A binder for the integron-associated effector binding protein domain-containing protein of Lactobacillales faces a mixed surface. Aromatic and aliphatic side chains lie among polar groups on helices, strands and loops, so the binder has to cover nonpolar patches without leaving buried hydrogen-bonding groups unpaired.

Target sequence: MSFLVKECPKTYVVGFSTLVSIPQDPNDFSEMSAHKLEQLANLRQIKEDLESQAIDRHFYAVNDATASPHYLVGVKSNRVIPDLNTFEFPEGTYAVFSKTVANRTEADTFIASSYSELYQSSELQVSGHYLLEVVDCFILESTDPFSIYIPVTMK

Starting design, a 93-residue helical minibinder: MSFREAFEEAIRRYFDKFKEGDPDDREKIRDEFERELQELRKRFKDEDSPSIDYFFYVADQWGGALFDALEDDDEEDAERLYEELLEFLKKFQ

Modelled complex:
């Protein structure tokens, strides 16, 4: 199996959220990857302003399709922070995938293949239309792999 | 039938079922769509195209948002998402 199953507590991800447009070319998602990378670059420029709000040393993004799809970049918090966008990350069971990636396009390709693996699983079902990214490799001088958390339930 | 064609048929069918169906059945209809999405991916499991994996991801995310808008009776948002998804599907080759 290419993933681990993990129980996660409820938390908040706080930061800056932007609308994600559906890709113009279904055979080339580089525009989506460029948008996400631009938002991560914006986070990198202000990361010190957010670190005082954070409950850990990691940086995160949320792909949030629980309404019109949005990309939120930020930090984990124990609370909603005024003037920041917030995603309430539910307590639950998550499939956790990790890979060393060279660029944002590889990260988004990895996200897509991770969903494909879950939809072929005989044991797990995707249970929500959101996912969490650990984006330290785009924000810090980190060699840690790119990680994603996808909500799941047992079939 | 291609993955694009199969997914488009599912989206149109479940959009109609959701709009025309009993509001008390919305969770069931949503669950049926999610299961059909899983069956579609299994049906095309041997496709080795990164485009199909990416297409599946986009279809999952925008399809989910569409049905959330329908569940919330946000008719304007639902119509917009439906049209965007259908336009995306028409461009897939």
């Amino acid at each position: 199996m290419s993933f681990l199953v993990k129980e996660c507590p409820k938390t908040y991800v706080v930061g800056f959220s932007t609308l994600v447009s559906i890709p113009q070319d279904p055979n080339d998602f580089s525009e989506m990857s460029a948008h996400k990378l631009e938002q991560l670059a914006n986070l990198r420029q202000i990361k010190e302003d957010l670190e005082s709000q954070a409950i850990d040393r990691h940086f995160y993004a949320v792909n949030d399709a629980t309404a019109s799809p949005h990309y939120l970049v930020g930090v984990k918090s124990n609370r909603v922070i005024p003037d920041l966008n917030t995603f309430e990350f539910p307590e639950g069971t998550y499939a956790v995938f990790s890979k060393t990636v060279a660029n944002r396009t590889e990260a988004d390709t990895f996200i897509a293949s991770s969903y494909s693996e879950l939809y072929q699983s005989s044991e797990l079902q995707v249970s929500g239309h959101y996912l969490l990214e650990v984006v330290d490799c785009f924000i810090l001088e980190s060699t840690d792999p790119f990680s994603i958390y996808i909500p799941v339930t047992m079939k | 039938m291609s993955f694009r064609e199969a997914f488009e048929e599912a989206i149109r069918r479940y959009f109609d079922k959701f709009k025309e169906g009993d509001p008390d059945d919305r969770e069931k209809i949503r669950d049926e769509f999610e299961r059909e999405l899983q069956e579609l991916r299994k049906r095309f499991k041997d496709e080795d195209s990164p485009s199909i994996d990416y297409f599946f991801y986009v279809a999952d995310q925008w399809g989910g948002a569409l049905f959330d808008a329908l569940e919330d009776d946000d008719e304007e948002d639902a119509e917009r998402l439906y049209e965007e998804l259908l336009e995306f599907l028409k461009k897939f080759q």

All structures and binding effects here are computed, and none has been tested experimentally. Each variant is made from, and compared with, the best design so far, called the template. Substitutions always refer to the binder.

Introducing D60T into helix 3 lowers the binder's predicted affinity. The aspartate rests against target Y115 and Y119, hydrogen-bonds to the latter, and bonds through its backbone to target H129. Threonine keeps the bond to Y119 but loses the packing there and the link to H129, suggesting that its branched shape fits less well.

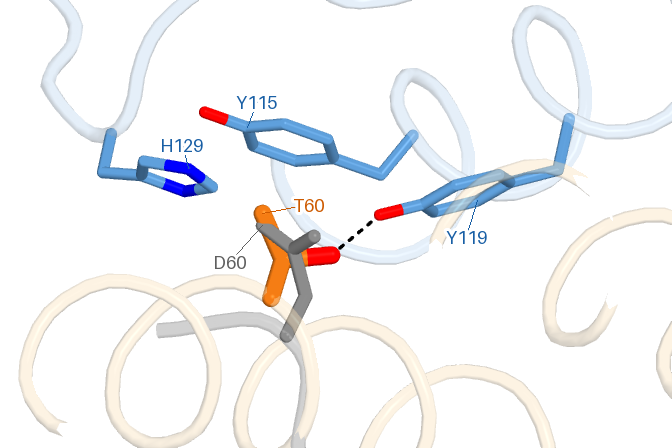
D60T beside target Y115, Y119 and H129, with the old side chain gray, the new one orange and target residues blue. Only one of the repeated predictions is pictured each time, with dashes for its possible hydrogen bonds; only those that persist from model to model count as bonds in the text.

Once F56D+Y57V is introduced, the binder is predicted to bind far more loosely. In helix 3, F56 lies against target Y119, while Y57 nestles among target M32, I111, A112 and Y115 and hydrogen-bonds to target N63. The variant has no reliable modeled position. Lost aromatic packing is a likely cause, though the two substitutions cannot be judged separately.

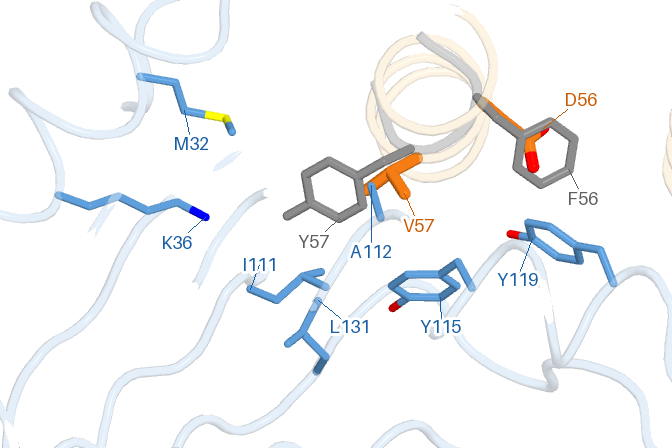
F56D+Y57V with target M32, I111, A112, Y115 and Y119.

With D60L+W62L in place, computed binding is much weaker than for the template. Leucine cannot make the side-chain hydrogen bond of D60, and it offers less surface than W62, which spans target V20, S21, I22, M32 and P69. Either loss could matter, but the modeled complex is too uncertain to tell.

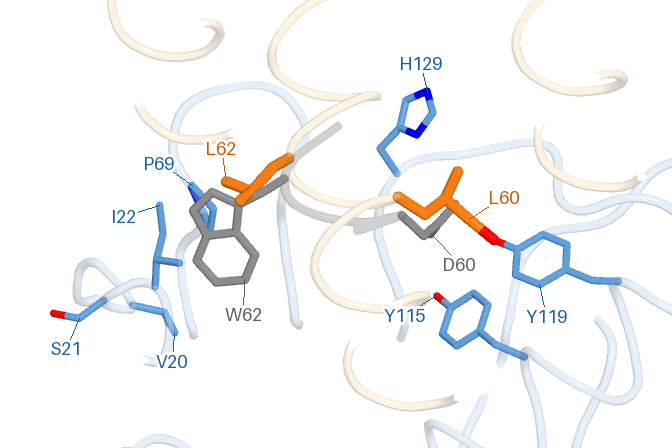
D60L+W62L with target V20, I22, P69, Y115, Y119 and H129.

There is reason to expect that G64L makes binding far weaker. This helix 3 glycine only grazes target A65 and H129, and the variant finds no convincing placement. Glycine probably allows a close approach that leaves no room for leucine, so a residue with little contact can still matter.

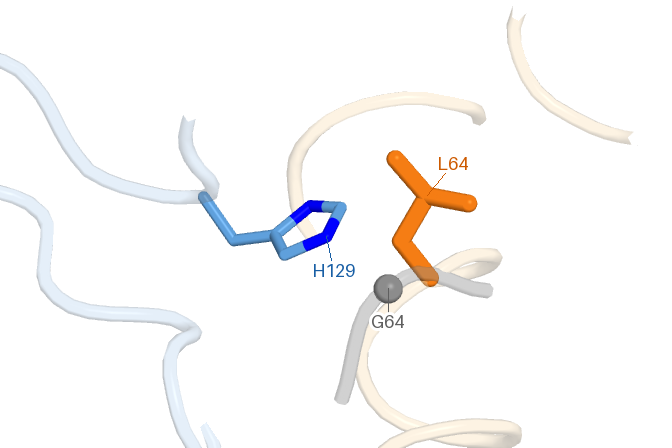
G64L beside target H129.

Introducing K45L+W62M sharply lowers predicted affinity. K45, in a binder loop, merely brushes target Q120, whereas W62 covers a broad, largely nonpolar patch. That makes the tryptophan the likelier loss, although the substitutions come together and yield no dependable structure of the complex.

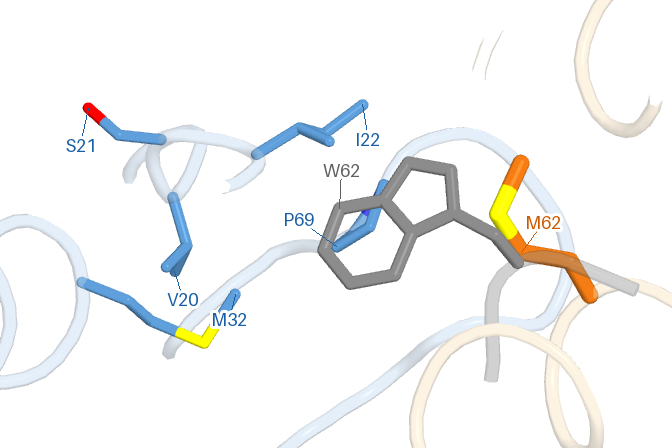
W62M with target V20, S21, I22, M32 and P69.

Once E34D+Y54N is introduced, the binder is predicted to bind more tightly. In helix 2, the shorter D34 gives up a hydrogen bond to target H129, and elsewhere binder D77 loses its bond to target S68. In helix 3, N54 keeps the tyrosine's contact with target F29 and adds a hydrogen bond to the backbone of target P26. This bond may outweigh the losses, but the credit belongs to the pair, and both substitutions enter the template.

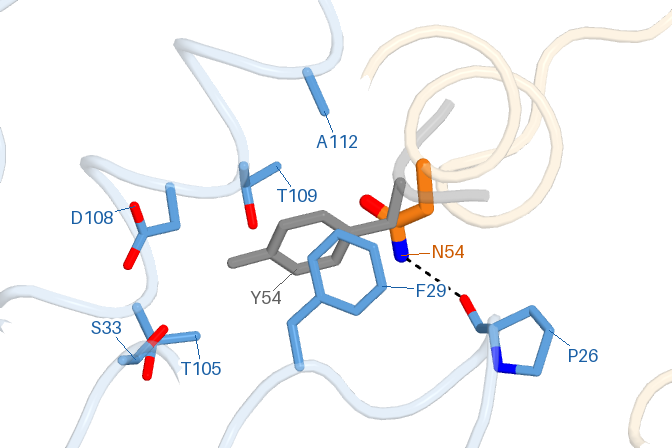
Y54N with target P26, F29 and neighboring residues.

With Q61M+W62A in place, predicted binding is about the same as for the template. Q61 contacts target A65 and hydrogen-bonds to target Y115, whereas M61 reaches target I22, P23, M32 and P69, partly covering the surface that the tryptophan vacates. The binder also shifts, and its R30 gains hydrogen bonds. These changes plausibly compensate for the missing ring. The template stays unchanged.

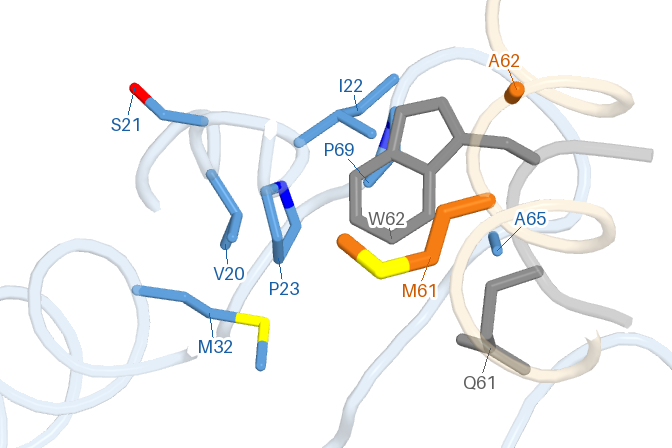
Q61M+W62A with target I22, P23, M32, A65 and P69.

L37I+V58F is expected to make binding much weaker. Binder L37 leans on target Y119, and V58 fits against target I22, P23 and F29. Phenylalanine may overfill the valine's space, or isoleucine may disturb helix 2 packing. Without a trustworthy model of the bound variant, the cause remains open.

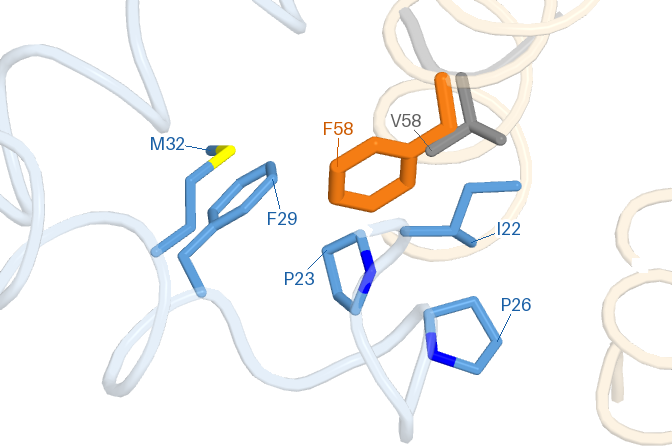
V58F with target I22, P23, P26, F29 and M32.

Introducing E84W into helix 4 lowers computed affinity. Tryptophan retains the glutamate's contact with target I22 and adds a hydrogen bond to the backbone of target P23. However, binder Y57 loses contact with target M32 and K36, and binder V58 with target I22. The gains along helix 4 seem to come at the expense of helix 3.

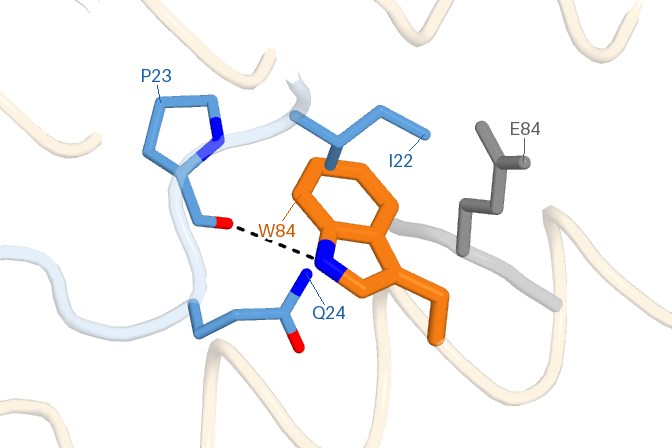
E84W with target I22, P23 and Q24.

Once it carries D60N, the binder is expected to bind more tightly. Asparagine keeps the packing against target Y115 and Y119 and the bond to Y119, while exchanging hydrogen bonds to target H129 for ones to Y115 and the backbone of target G128. Unlike threonine or leucine, it preserves the aspartate's shape, and its amide can donate to a backbone carbonyl, which may explain the gain. D60N joins the template.

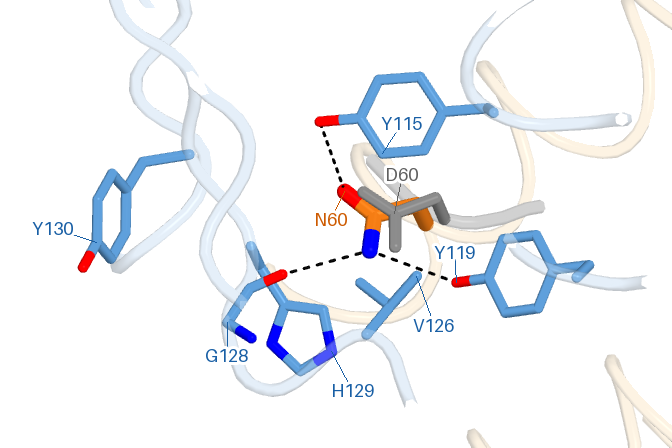
D60N with target Y115, Y119, G128 and H129.

With A65W in place, modeled binding is far weaker than for the template. The helix 3 alanine touches target P69 and shares a backbone hydrogen bond with the target's own A65. Tryptophan keeps that bond and reaches target I22 and H70, but binder V58 separates from target I22, and binder W62 from target V20 and S21. The added bulk appears to displace useful neighbors.

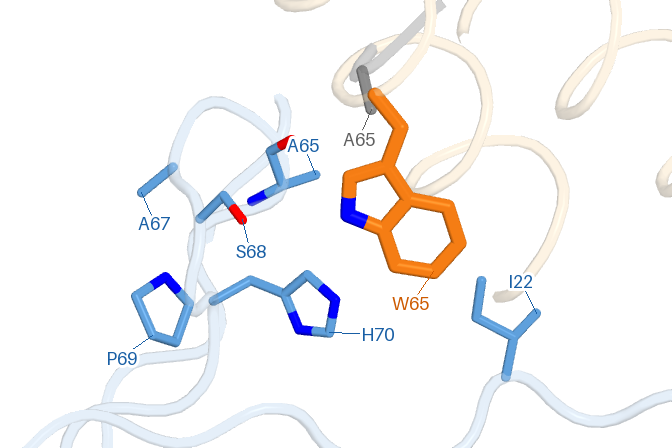
Binder substitution A65W with target I22, A65, P69 and H70.

There is reason to expect that R41F weakens binding. From helix 2, arginine hydrogen-bonds to target S116 and lies along target Y119 and Q120. Phenylalanine retains only the Q120 contact, and binder D34 also loses hydrogen bonds. The position seems to suit a long chain with a polar tip.

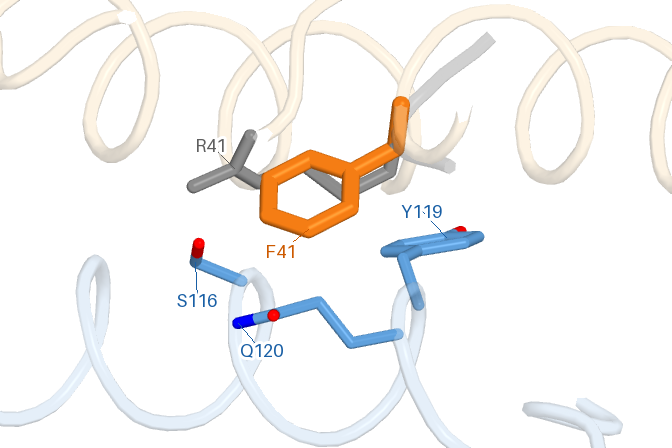
R41F with target S116, Y119 and Q120.

Introducing R30E leaves predicted affinity essentially unchanged. The helix 2 arginine rests on target H129, while glutamate finds no lasting partner. Tolerance of a charge reversal suggests that this contact contributes little. The template keeps R30.

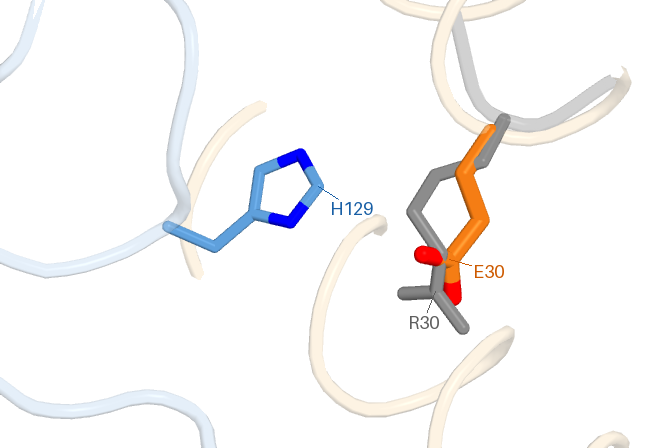
R30E beside target H129.

Once W62F is introduced, the binder is predicted to bind more loosely. The smaller ring still meets target S21, I22 and P69 but no longer reaches target V20 or P23, and binder K91 lets go of target Q24 and P26. Aromatic character alone seems insufficient without the tryptophan's breadth.

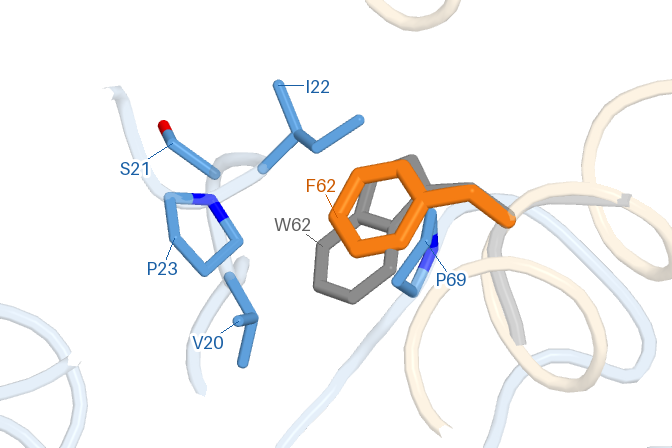
W62F with target V20, S21, I22, P23 and P69.

With Q38S in place, predicted binding is stronger than for the template. The helix 2 glutamine hydrogen-bonds to target K155 and the backbones of target L118 and L124. Serine gives these up, stays against target Y119 and bonds to target Q125, as does the backbone of binder D34. A smaller residue may let the helix settle against the target strand, though the contacts alone do not clearly explain the gain. Q38S is kept.

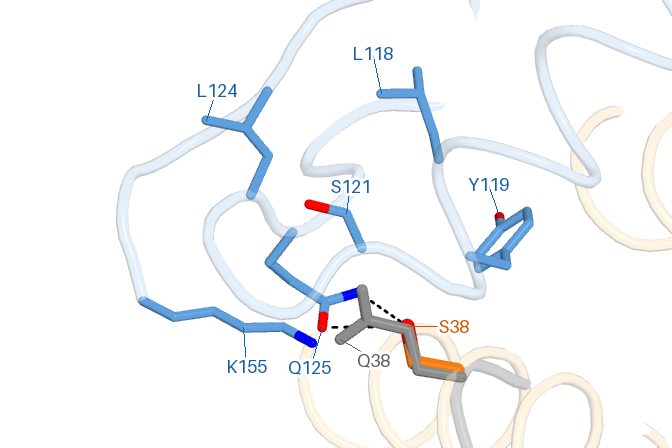
Q38S with target L118, Y119, L124, Q125 and K155.

The best design overall carries E34D+Q38S+Y54N+D60N. It has a confidently modeled interface and is predicted to bind far better than the starting design.

Final sequence: MSFREAFEEAIRRYFDKFKEGDPDDREKIRDEFDRELSELRKRFKDEDSPSIDNFFYVANQWGGALFDALEDDDEEDAERLYEELLEFLKKFQ

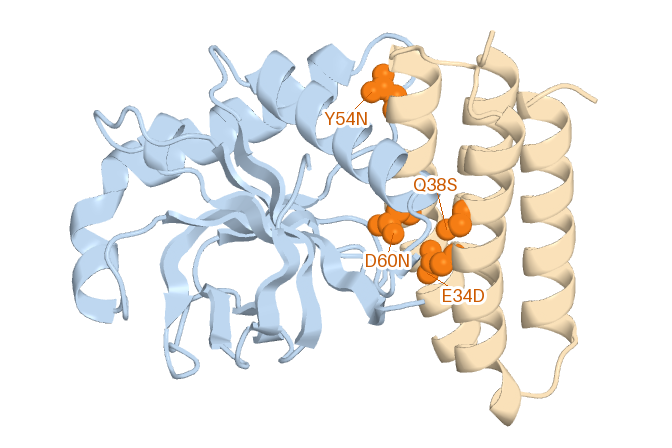
The final complex, with the target pale blue, the binder pale orange and side chains that differ from the start as orange spheres.

The predictions favor an interface carried by binder helix 3, with aromatic F56 and Y57 against the target helix bearing Y115 and Y119, and W62 across the loops around target I22 and P69. Shrinking W62 is tolerated only in the variant where M61 covers part of the same patch. Compact polar side chains are favored nearby: asparagine at binder position 60, serine at 38, and D34 with N54, which are supported only as a pair. Binder position 41 favors arginine's reach and polar tip, while position 30 accepts either charge.

The predictions argue against stripping out the aromatic residues without compensation, placing bulky side chains at binder positions 64, 65 or 84, and possibly enlarging V58. New contacts appear to be a poor trade when they pull helix 3 away from the target's nonpolar surface.